# Design review: a minibinder against the LexA repressor

The target was LexA, the repressor of the bacterial SOS response to DNA damage.

Target sequence: MTEPVEGRQRQILEFLRTHARQYSYPPTVREIGHAVGLSSSSTVQNHLNALETKGLIRRDPTKSRTVEVVGDAVMEAPVASNVLRLPLVGRVAAGTPLLAEQNVEDHITVGPEIAGGDDAYALTVHGDSMIGAGINDGDIVLVRPRHDAPADGTIVVARIENETTGEAEVTVKRFFRESDRIRLQPENPSLEPIYARDLAIEGVVTAVIRVIG

Starting design, a 75-residue minibinder: SDDDYERIYVIIRRTGNTVEYYSADTRDPDDFRLVAQFDNGELPPFRIGDVAFYPPYRFKVTPDKPLLIEIIIIL

Here is the predicted structure of the unmutated complex.
């Protein structure tokens, strides 16, 4: 008699089977944990050990993407079906809304979990103000829309009007609320903070996509 | 939180009409696994977990220069 499959382990098996129907490759341990609501990699590994001992999965724990349900075939690589097509904003034309048609240069396709919502968007980063946070010139950031003040230290997309030109400028910075002002903090020791009594928060950065080579 | 970035790496490699996608959670070359292969010269949108790229061939991929993409998830 095999050991019974309990709560989390059943959820993991269900995810592995669903994933195998949608993708030609196994998920990572991180993806498994996220799917079943476990943030601890060691907890996921313990469940995978138990499933492997029961003969229900096979894997090589020294390598990524090796967890497979015993007896299931890996699907041919279909185009993914539950994805979001997000607008990719390049440069924001002066005096226009962020998502105005002229500012959207392309679209990027992502899964709903990394997007943070079906109203998410992407933005091309210009400049070096966030290099200390690992965000480089030319990176694409994914943004969850948000207009209320976030927690201190949150990486935000904010709109600041240049008083001289009247042009709206979009910037990526860390947000800090001070007693009678907002501080937008660069992650670059060569750059000064931007202070504003009032500004528009457009959203919170949730991910970075970078082409390395 | 404080420094809990999660990273996903994707390699896209073209050899003639064959396009291969590899993925890993680390930069270790031995950690990469083939996750999709298309032999007809097509580059459809490709999803790795929650991340997809559309269309991948707008990135320049040549036989001598595979494309490496890093995805950083801010937790």
């Amino acid at each position: 008699m095999t050991e019974p499959v309990e709560g989390r382990q059943r959820q993991i098996l269900e995810f592995l089977r669903t994933h195998a129907r949608q993708y030609s490759y196994p998920p990572t341990v991180r993806e498994i944990g996220h799917a079943v609501g476990l943030s601890s990699s060691s907890t996921v590994q313990n469940h995978l050990n138990a499933l492997e001992t029961k003969g229900l999965i096979r894997r090589d724990p020294t390598k990524s993407r090796t967890v497979e349900v015993v007896g299931d075939a890996v699907m041919e690589a279909p185009v993914a079906s539950n994805v979001l097509r997000l607008p990719l904003v390049g440069r924001v034309a002066a005096g226009t809304p962020l998502l105005a048609e002229q500012n959207v240069e392309d679209h990027i396709t992502v899964g709903p979990e990394i997007a943070g919502g079906d109203d998410a968007y992407a933005l091309t980063v210009h400049g070096d103000s966030m290099i200390g946070a690992g965000i480089n010139d030319g990176d694409i950031v994914l943004v969850r829309p948000r207009h209320d003040a976030p927690a201190d230290g949150t990486i935000v997309v904010a709109r600041i009007e240049n008083e001289t030109t009247g042009e709206a400028e979009v910037t990526v910075k860390r947000f800090f609320r001070e007693s009678d002002r907002i501080r937008l903090q660069p992650e670059n020791p060569s750059l000064e903070p931007i202070y504003a009594r009032d500004l528009a928060i457009e959203g919170v950065v949730t991910a970075v996509i970078r082409v390395i080579g | 939180s404080d420094d809990d970035y999660e990273r996903i790496y994707v390699i896209i490699r073209r050899t003639g009409n064959t396009v291969e996608y590899y993925s890993a959670d680390t930069r270790d070359p031995d950690d990469f696994r083939l996750v999709a292969q298309f032999d007809n010269g097509e580059l459809p949108p490709f999803r790795i977990g929650d991340v997809a790229f559309y269309p991948p061939y707008r990135f320049k991929v040549t036989p001598d220069k595979p494309l490496l993409i890093e995805i950083i998830i801010i937790l």

All structures and binding outcomes here were computed, and none has been checked by experiment.

In the starting model, binder strand 6 and the loop after it ran along the target's C-terminal strand, with Leu68, Glu70, Ile72 and Ile74 making backbone hydrogen bonds to the target between Thr206 and Gly213. Strand 5 lay against target Thr109, Ile114 and Ile209, while strands 3 and 4 reached target Tyr25 and Asn82. Each round put one binder mutation into the parent, meaning the best design up to that point.

## Strand 6 and the outlying contacts

Round 1 tried Glu70Asp. The glutamate had both backbone pairing and a salt bridge with target Arg210, and it rested against target Ile212. The predicted effect on binding was strongly unfavorable. The variant could not be placed reliably on the target. Aspartate keeps the charge but is one methylene shorter, so the salt bridge may have depended on glutamate's reach.

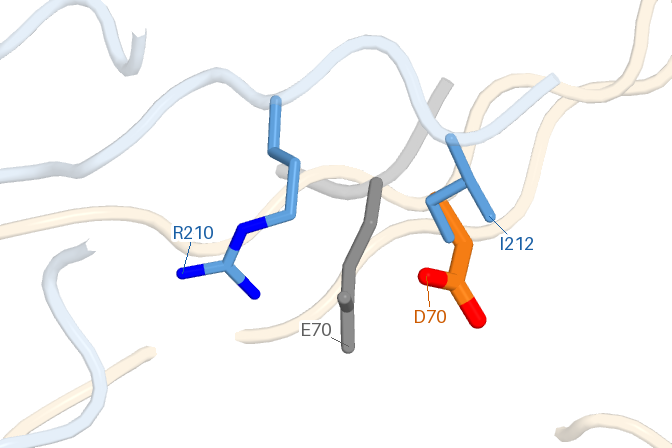
Glu70Asp near target Arg210 and Ile212, with the old side chain in gray, the new one in orange and target residues in blue. Here and below, any dashes link polar atoms that lie close in one sampled model; the text counts only contacts that most of the models share.

Round 2 made Ile71Trp, replacing a side chain that sat against target Ile209. Predicted binding fell sharply, and no trustworthy model of the complex emerged. An indole was probably too bulky to fit while the two strands stayed paired.

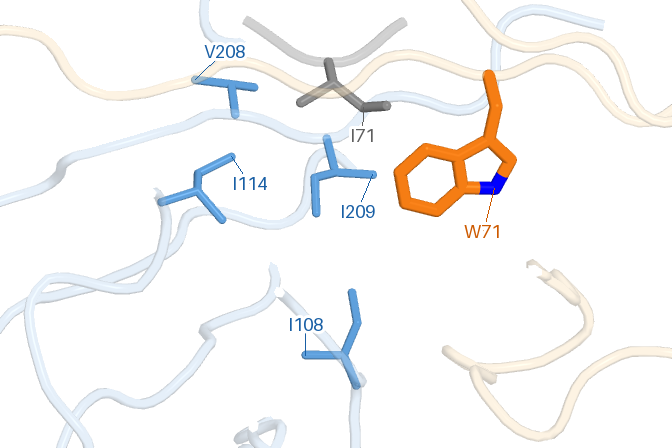
Ile71Trp laid onto the parent complex, with target Ile108, Ile114, Val208 and Ile209.

Round 3 tested Val35Trp in strand 3, where the valine contacted target Tyr25. Variant and parent were predicted to bind about equally. The binder shifted and the tryptophan only grazed target Pro78, which suggests that the larger ring found little surface to cover.

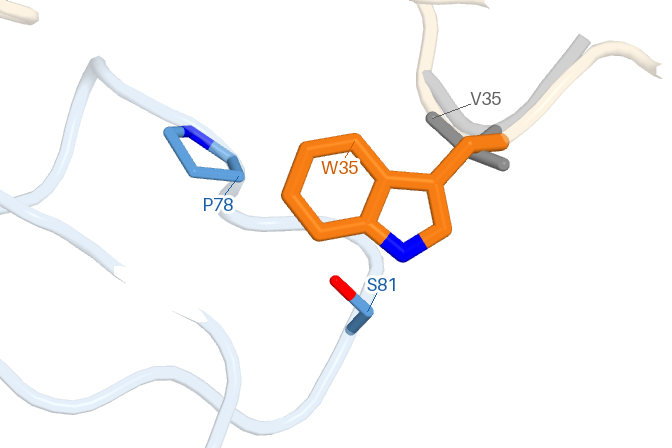
Val35Trp with target Pro78 and Ser81.

Round 4 introduced Ile74Trp just beyond strand 6. The isoleucine touched target Val205 and Thr206 and shared a backbone hydrogen bond with the latter. The variant was expected to bind less tightly than the parent. Tryptophan kept that bond and lay against target Ile155, Thr206, Ala207 and Val208, but no longer Val205. The wider contact did not help, perhaps because the rigid ring fitted less comfortably.

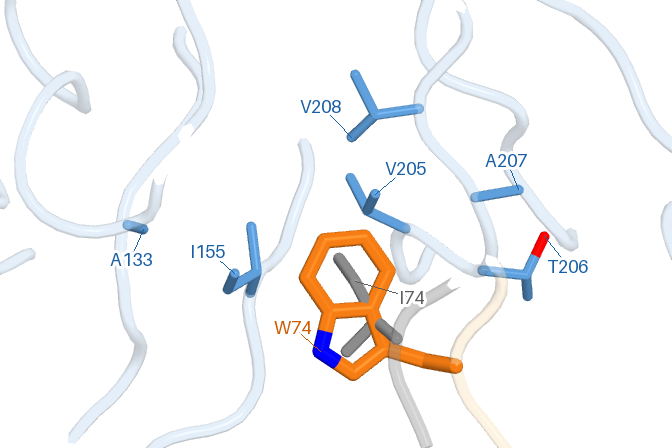
Ile74Trp with target Ala133, Ile155 and Val205 through Val208.

Round 5 made Ile48Val at a strand 4 position with no persistent target contact. The computed effect was neutral. Although the binder moved, valine also stayed clear of the target, so the missing methyl group probably mattered little to the interface.

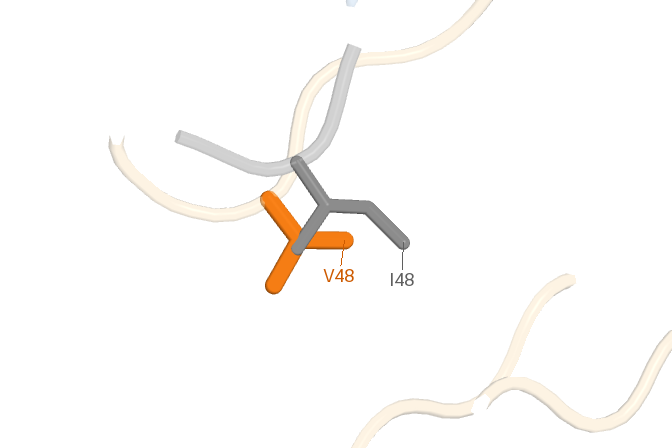
Ile48Val, with no target residue near enough to draw.

Round 6 tried Ile69Tyr in strand 6, where the isoleucine brushed target Ile209, Arg210 and Val211. Predicted binding was flat. Tyrosine formed no lasting contact, and a shift separated binder Val51 from target Ile114 and binder Phe53 from target Ile209. The contacts did not explain why these losses were tolerated.

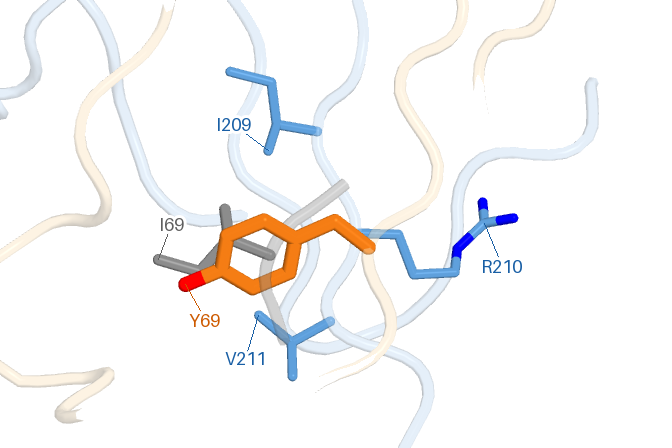
Ile69Tyr with target Ile209, Arg210 and Val211.

Round 7 tested Leu67Arg, changing a leucine that leaned on target Val211. Against the parent, still the starting design, the variant was predicted to bind far more weakly. It had no dependable placement on the target. A likely cause was the cost of stripping water from a charged group to set it against a nonpolar surface.

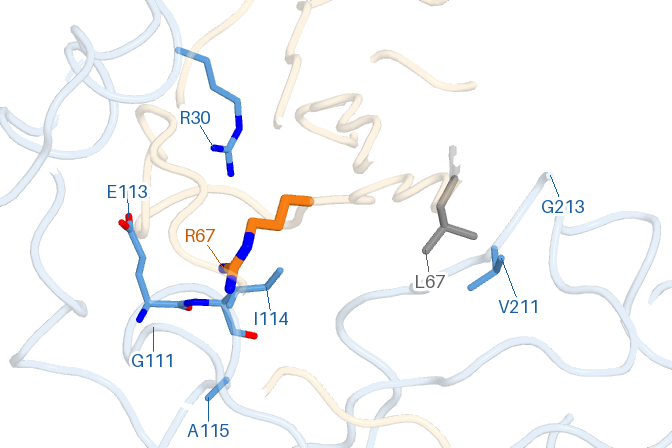
Leu67Arg laid onto the parent complex, with target residues including Glu113, Ile114, Val211 and Gly213.

## Strand 5 and its flanking loops

Round 8 introduced Ala52Met, where the alanine lightly touched target Thr109 and Val110. The variant was expected to bind about as well as the parent. The binder shifted, and Met52 met target Val83 and formed a backbone hydrogen bond with target Gly111. Binder Tyr54 also reached Val83. These gains may have been offset as binder Arg47 lost its hydrogen bond to target Asn82 and binder Ile73 left target Ile114.

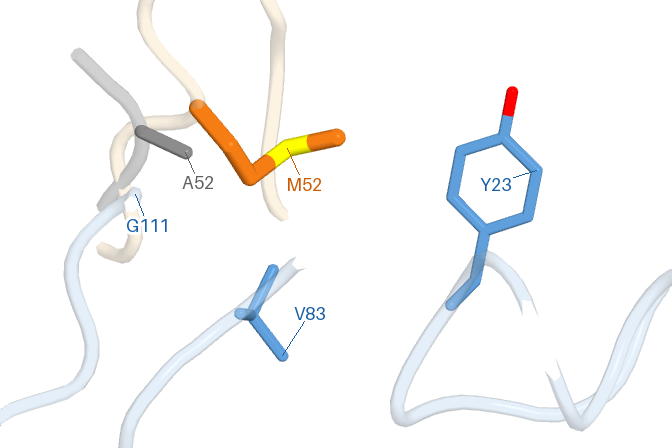
Ala52Met with target Tyr23, Val83 and Gly111.

Round 9 made Tyr57Lys in the loop after strand 5, where the tyrosine had no consistent contact with the target. The predicted effect was favorable, and the variant became the parent. Lys57 lay against target Asp106 and made a backbone hydrogen bond to it. As the binder shifted, its Phe53 reached target Ile108 and its Pro56 reached target Asp106 and Ile140, while contacts with target Asn82, Ile114 and Val205 were lost. A flexible, positive residue may have helped the loop settle beside this acidic stretch, although no salt bridge from the lysine appeared.

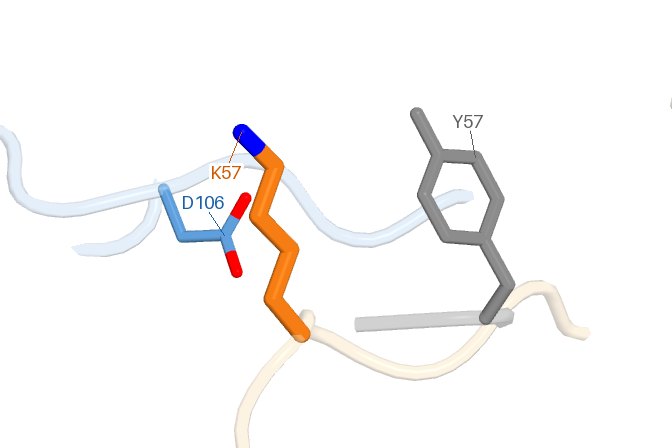
Tyr57Lys with target Asp106.

Round 10 tried Asp50Leu in the loop before strand 5. In the parent, the aspartate made only glancing contact with target Glu113. Predicted binding dropped steeply. The binder adopted a different orientation, with the leucine against target Val79. Removing an acid near another acid might seem helpful, but the aspartate may have supported the turn, or the leucine may have favored a poorer arrangement.

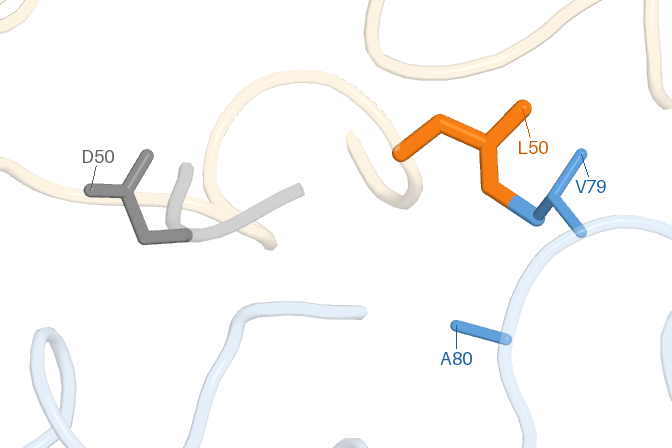
Asp50Leu with target Val79 and Ala80.

Round 11 tested Tyr54Ala. The tyrosine rested on target Thr109 and paired with it backbone to backbone. The variant was predicted to bind more tightly than the parent, so Tyr57Lys + Tyr54Ala went forward. Alanine kept the backbone bond, and the binder shifted to bring Pro45 onto target Thr109, Val51 back onto target Ile114 and Asp2 onto target Ala133. Binder Pro56 left target Leu88, Asp106 and Ile140. Removing the ring plausibly gave the surrounding residues room to seat better.

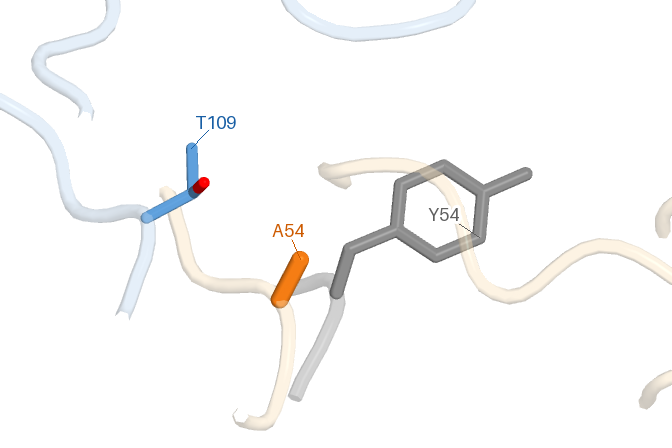
Tyr54Ala with target Thr109.

## Strands 1, 6 and 3

Round 12 introduced Arg13Lys in strand 1, where the arginine had no sustained target contact. The variant was expected to match the parent in binding and was not kept. Lysine retained the charge and likewise stayed off the target. Binder Arg58 gained a hydrogen bond to the backbone of target Gly138, without evident benefit.

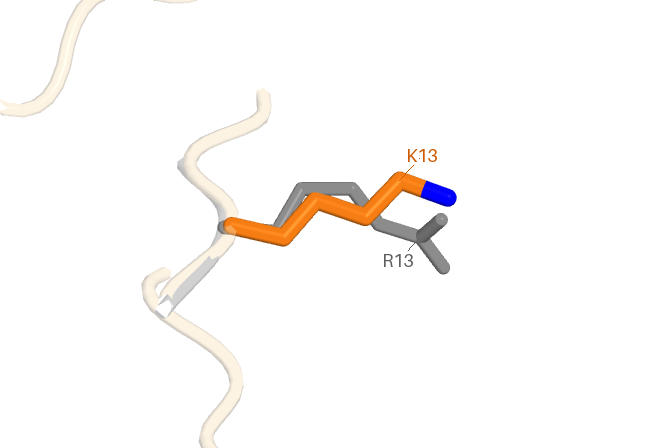
Arg13Lys, with no target residue close enough to show.

Round 13 made Glu70Arg, with the glutamate still bridging to target Arg210 and touching target Ile212. The computed effect was strongly unfavorable. Backbone pairing survived, but a positive charge now sat beside Arg210. The binder shifted, its Arg27 leaving target Ile212 and its Asp2 leaving target Ala133. Repulsion in place of a salt bridge was the likely cause, and together with Glu70Asp this suggested that both charge and length mattered.

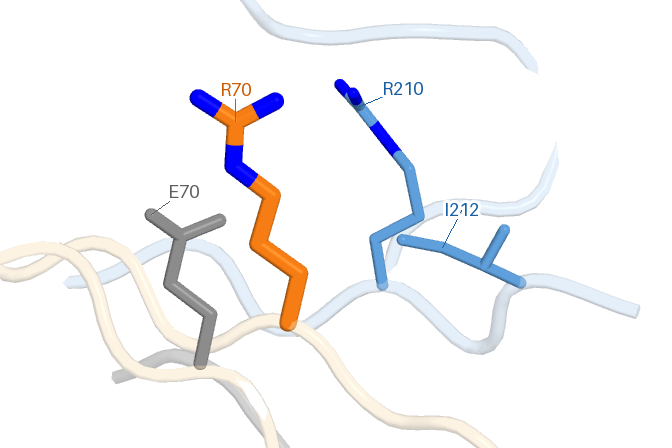
Glu70Arg with target Arg210 and Ile212.

Round 14 tried Gln37Ile in strand 3, where the glutamine skimmed target Met75. Predicted binding was essentially unchanged. Isoleucine made the same faint contact, probably too slight for a more hydrophobic side chain to pay off.

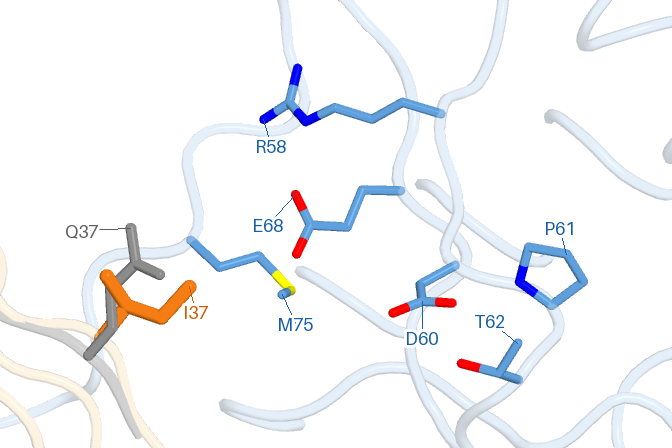
Gln37Ile with target residues including Asp60, Pro61, Glu68 and Met75.

## Strands 4 and 5 and the contacting loops

Round 15 tested Phe46Val in strand 4. In this parent, the phenylalanine lay against target Ala77. The variant was predicted to bind more tightly, making Tyr57Lys + Tyr54Ala + Phe46Val the parent. Valine only brushed target Pro78 and Ala80. Elsewhere, binder Arg58 gained contact with target Leu88 and Thr124, and binder Asp2 left target Ala133. The benefit may have been indirect, since valine suits a β-strand and leaves more room for the adjacent target loop.

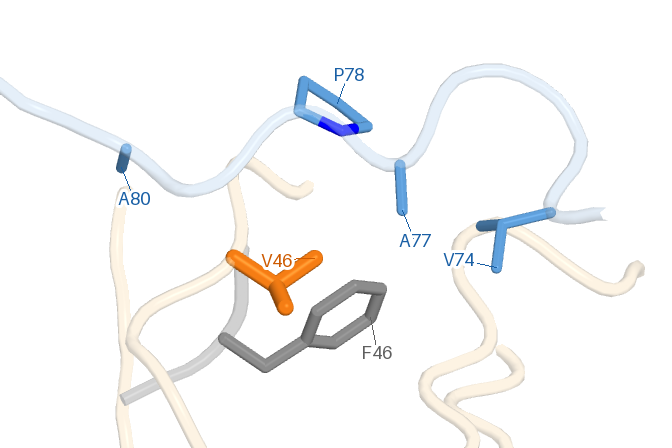
Phe46Val with target Val74, Ala77, Pro78 and Ala80.

Round 16 introduced Arg27Leu at a loop position touching target Ile212. The variant was expected to bind about as tightly as the parent. Leucine held the same contact, suggesting that it relied on the side chain's hydrocarbon more than its charge. Binder Arg58 lost target Leu88, and binder Leu75 no longer rested against target Thr206.

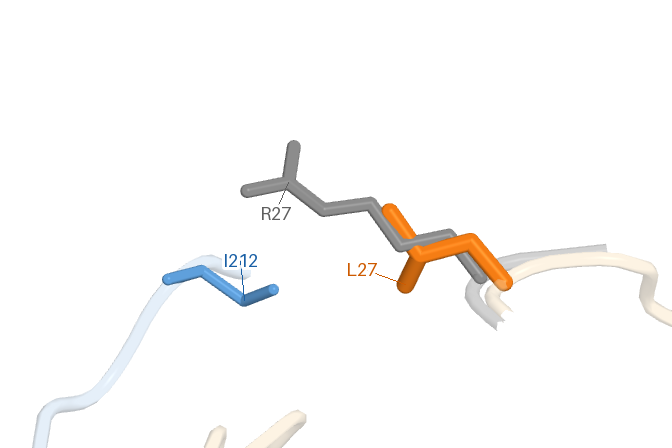
Arg27Leu with target Ile212.

Round 17 made Arg58Ser. The binder's arginine lay across target Leu88, Thr124 and Ile140 and formed a salt bridge with target Glu105. It also hydrogen-bonded to target Thr124 and Gly138 and, through its backbone, to target Asp106. The predicted effect was neutral, and the parent stayed. In a shifted complex, serine kept the backbone bond and added another hydrogen bond to Asp106. That bond may have compensated, or the arginine's contacts may have barely repaid the cost of immobilizing a long, charged side chain.

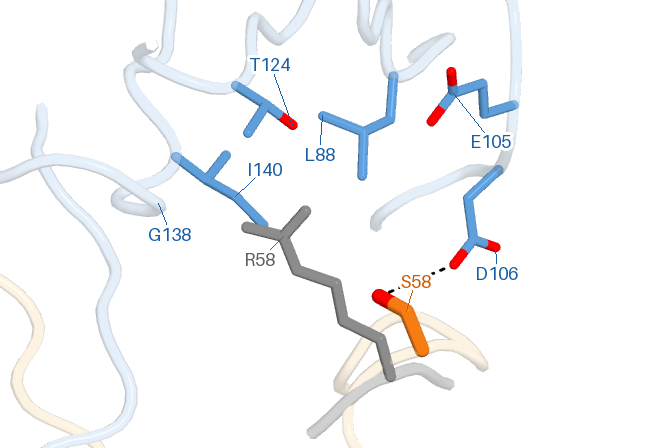
Arg58Ser with target Leu88, Glu105, Asp106, Thr124, Gly138 and Ile140.

Round 18 tried Ala54Tyr, restoring the original residue where alanine made only a backbone hydrogen bond with target Thr109. Predicted binding was down by a large margin. Tyrosine kept the bond and again leaned on Thr109. Binder Val51 gained a backbone hydrogen bond to target Glu113, and binder Arg58 lost target Leu88. These small changes did not account for the size of the drop, but its direction agreed with round 11, where the ring also seemed to hinder seating.

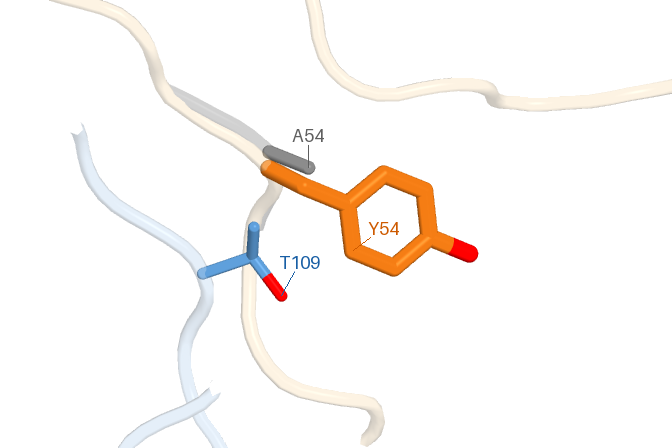
Ala54Tyr with target Thr109.

## The interface as a whole

The best design was the round 15 variant, Phe46Val + Tyr54Ala + Tyr57Lys. Its interface was modelled with confidence, and it was predicted to bind far better than the starting design.

Final sequence: SDDDYERIYVIIRRTGNTVEYYSADTRDPDDFRLVAQFDNGELPPVRIGDVAFAPPKRFKVTPDKPLLIEIIIIL

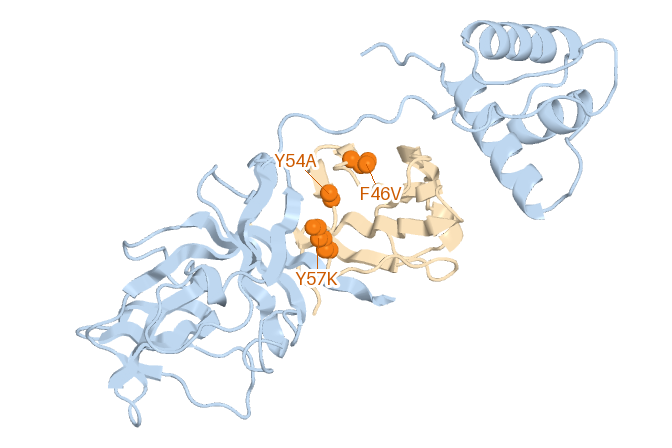
The final complex, with the target in pale blue, the binder in pale orange and side chains that differ from the start as orange spheres.

The predictions favored a binder that paired its backbone with two stretches of LexA. Strand 6 and the following residues tracked target Thr206 to Gly213, while binder Ala52, Ala54, Lys57 and Arg58 bonded along target Asp106 to Glu113. Nonpolar side chains accompanied this pairing, with binder Val51, Phe53, Phe59, Ile71 and Ile73 covering target Ile108, Ile114, Ile140, Ile209 and Val211.

Along strand 6, the models preferred glutamate at binder position 70, opposite target Arg210, and medium-sized aliphatic residues at 67, 71 and nearby 74. Elsewhere they preferred valine at 46, alanine at 54 and lysine at 57, each over an aromatic residue. Positions 13, 27, 35, 37, 48, 52, 58 and 69 each tolerated the one substitution tried, even the richly connected Arg58.

The changes to avoid, on these predictions, were a shorter acid or a positive charge at 70, arginine at 67, leucine in place of Asp50, tryptophan at 71 or 74, and tyrosine at 54. No mutation to a larger aromatic side chain improved predicted binding, even when it touched more of the target.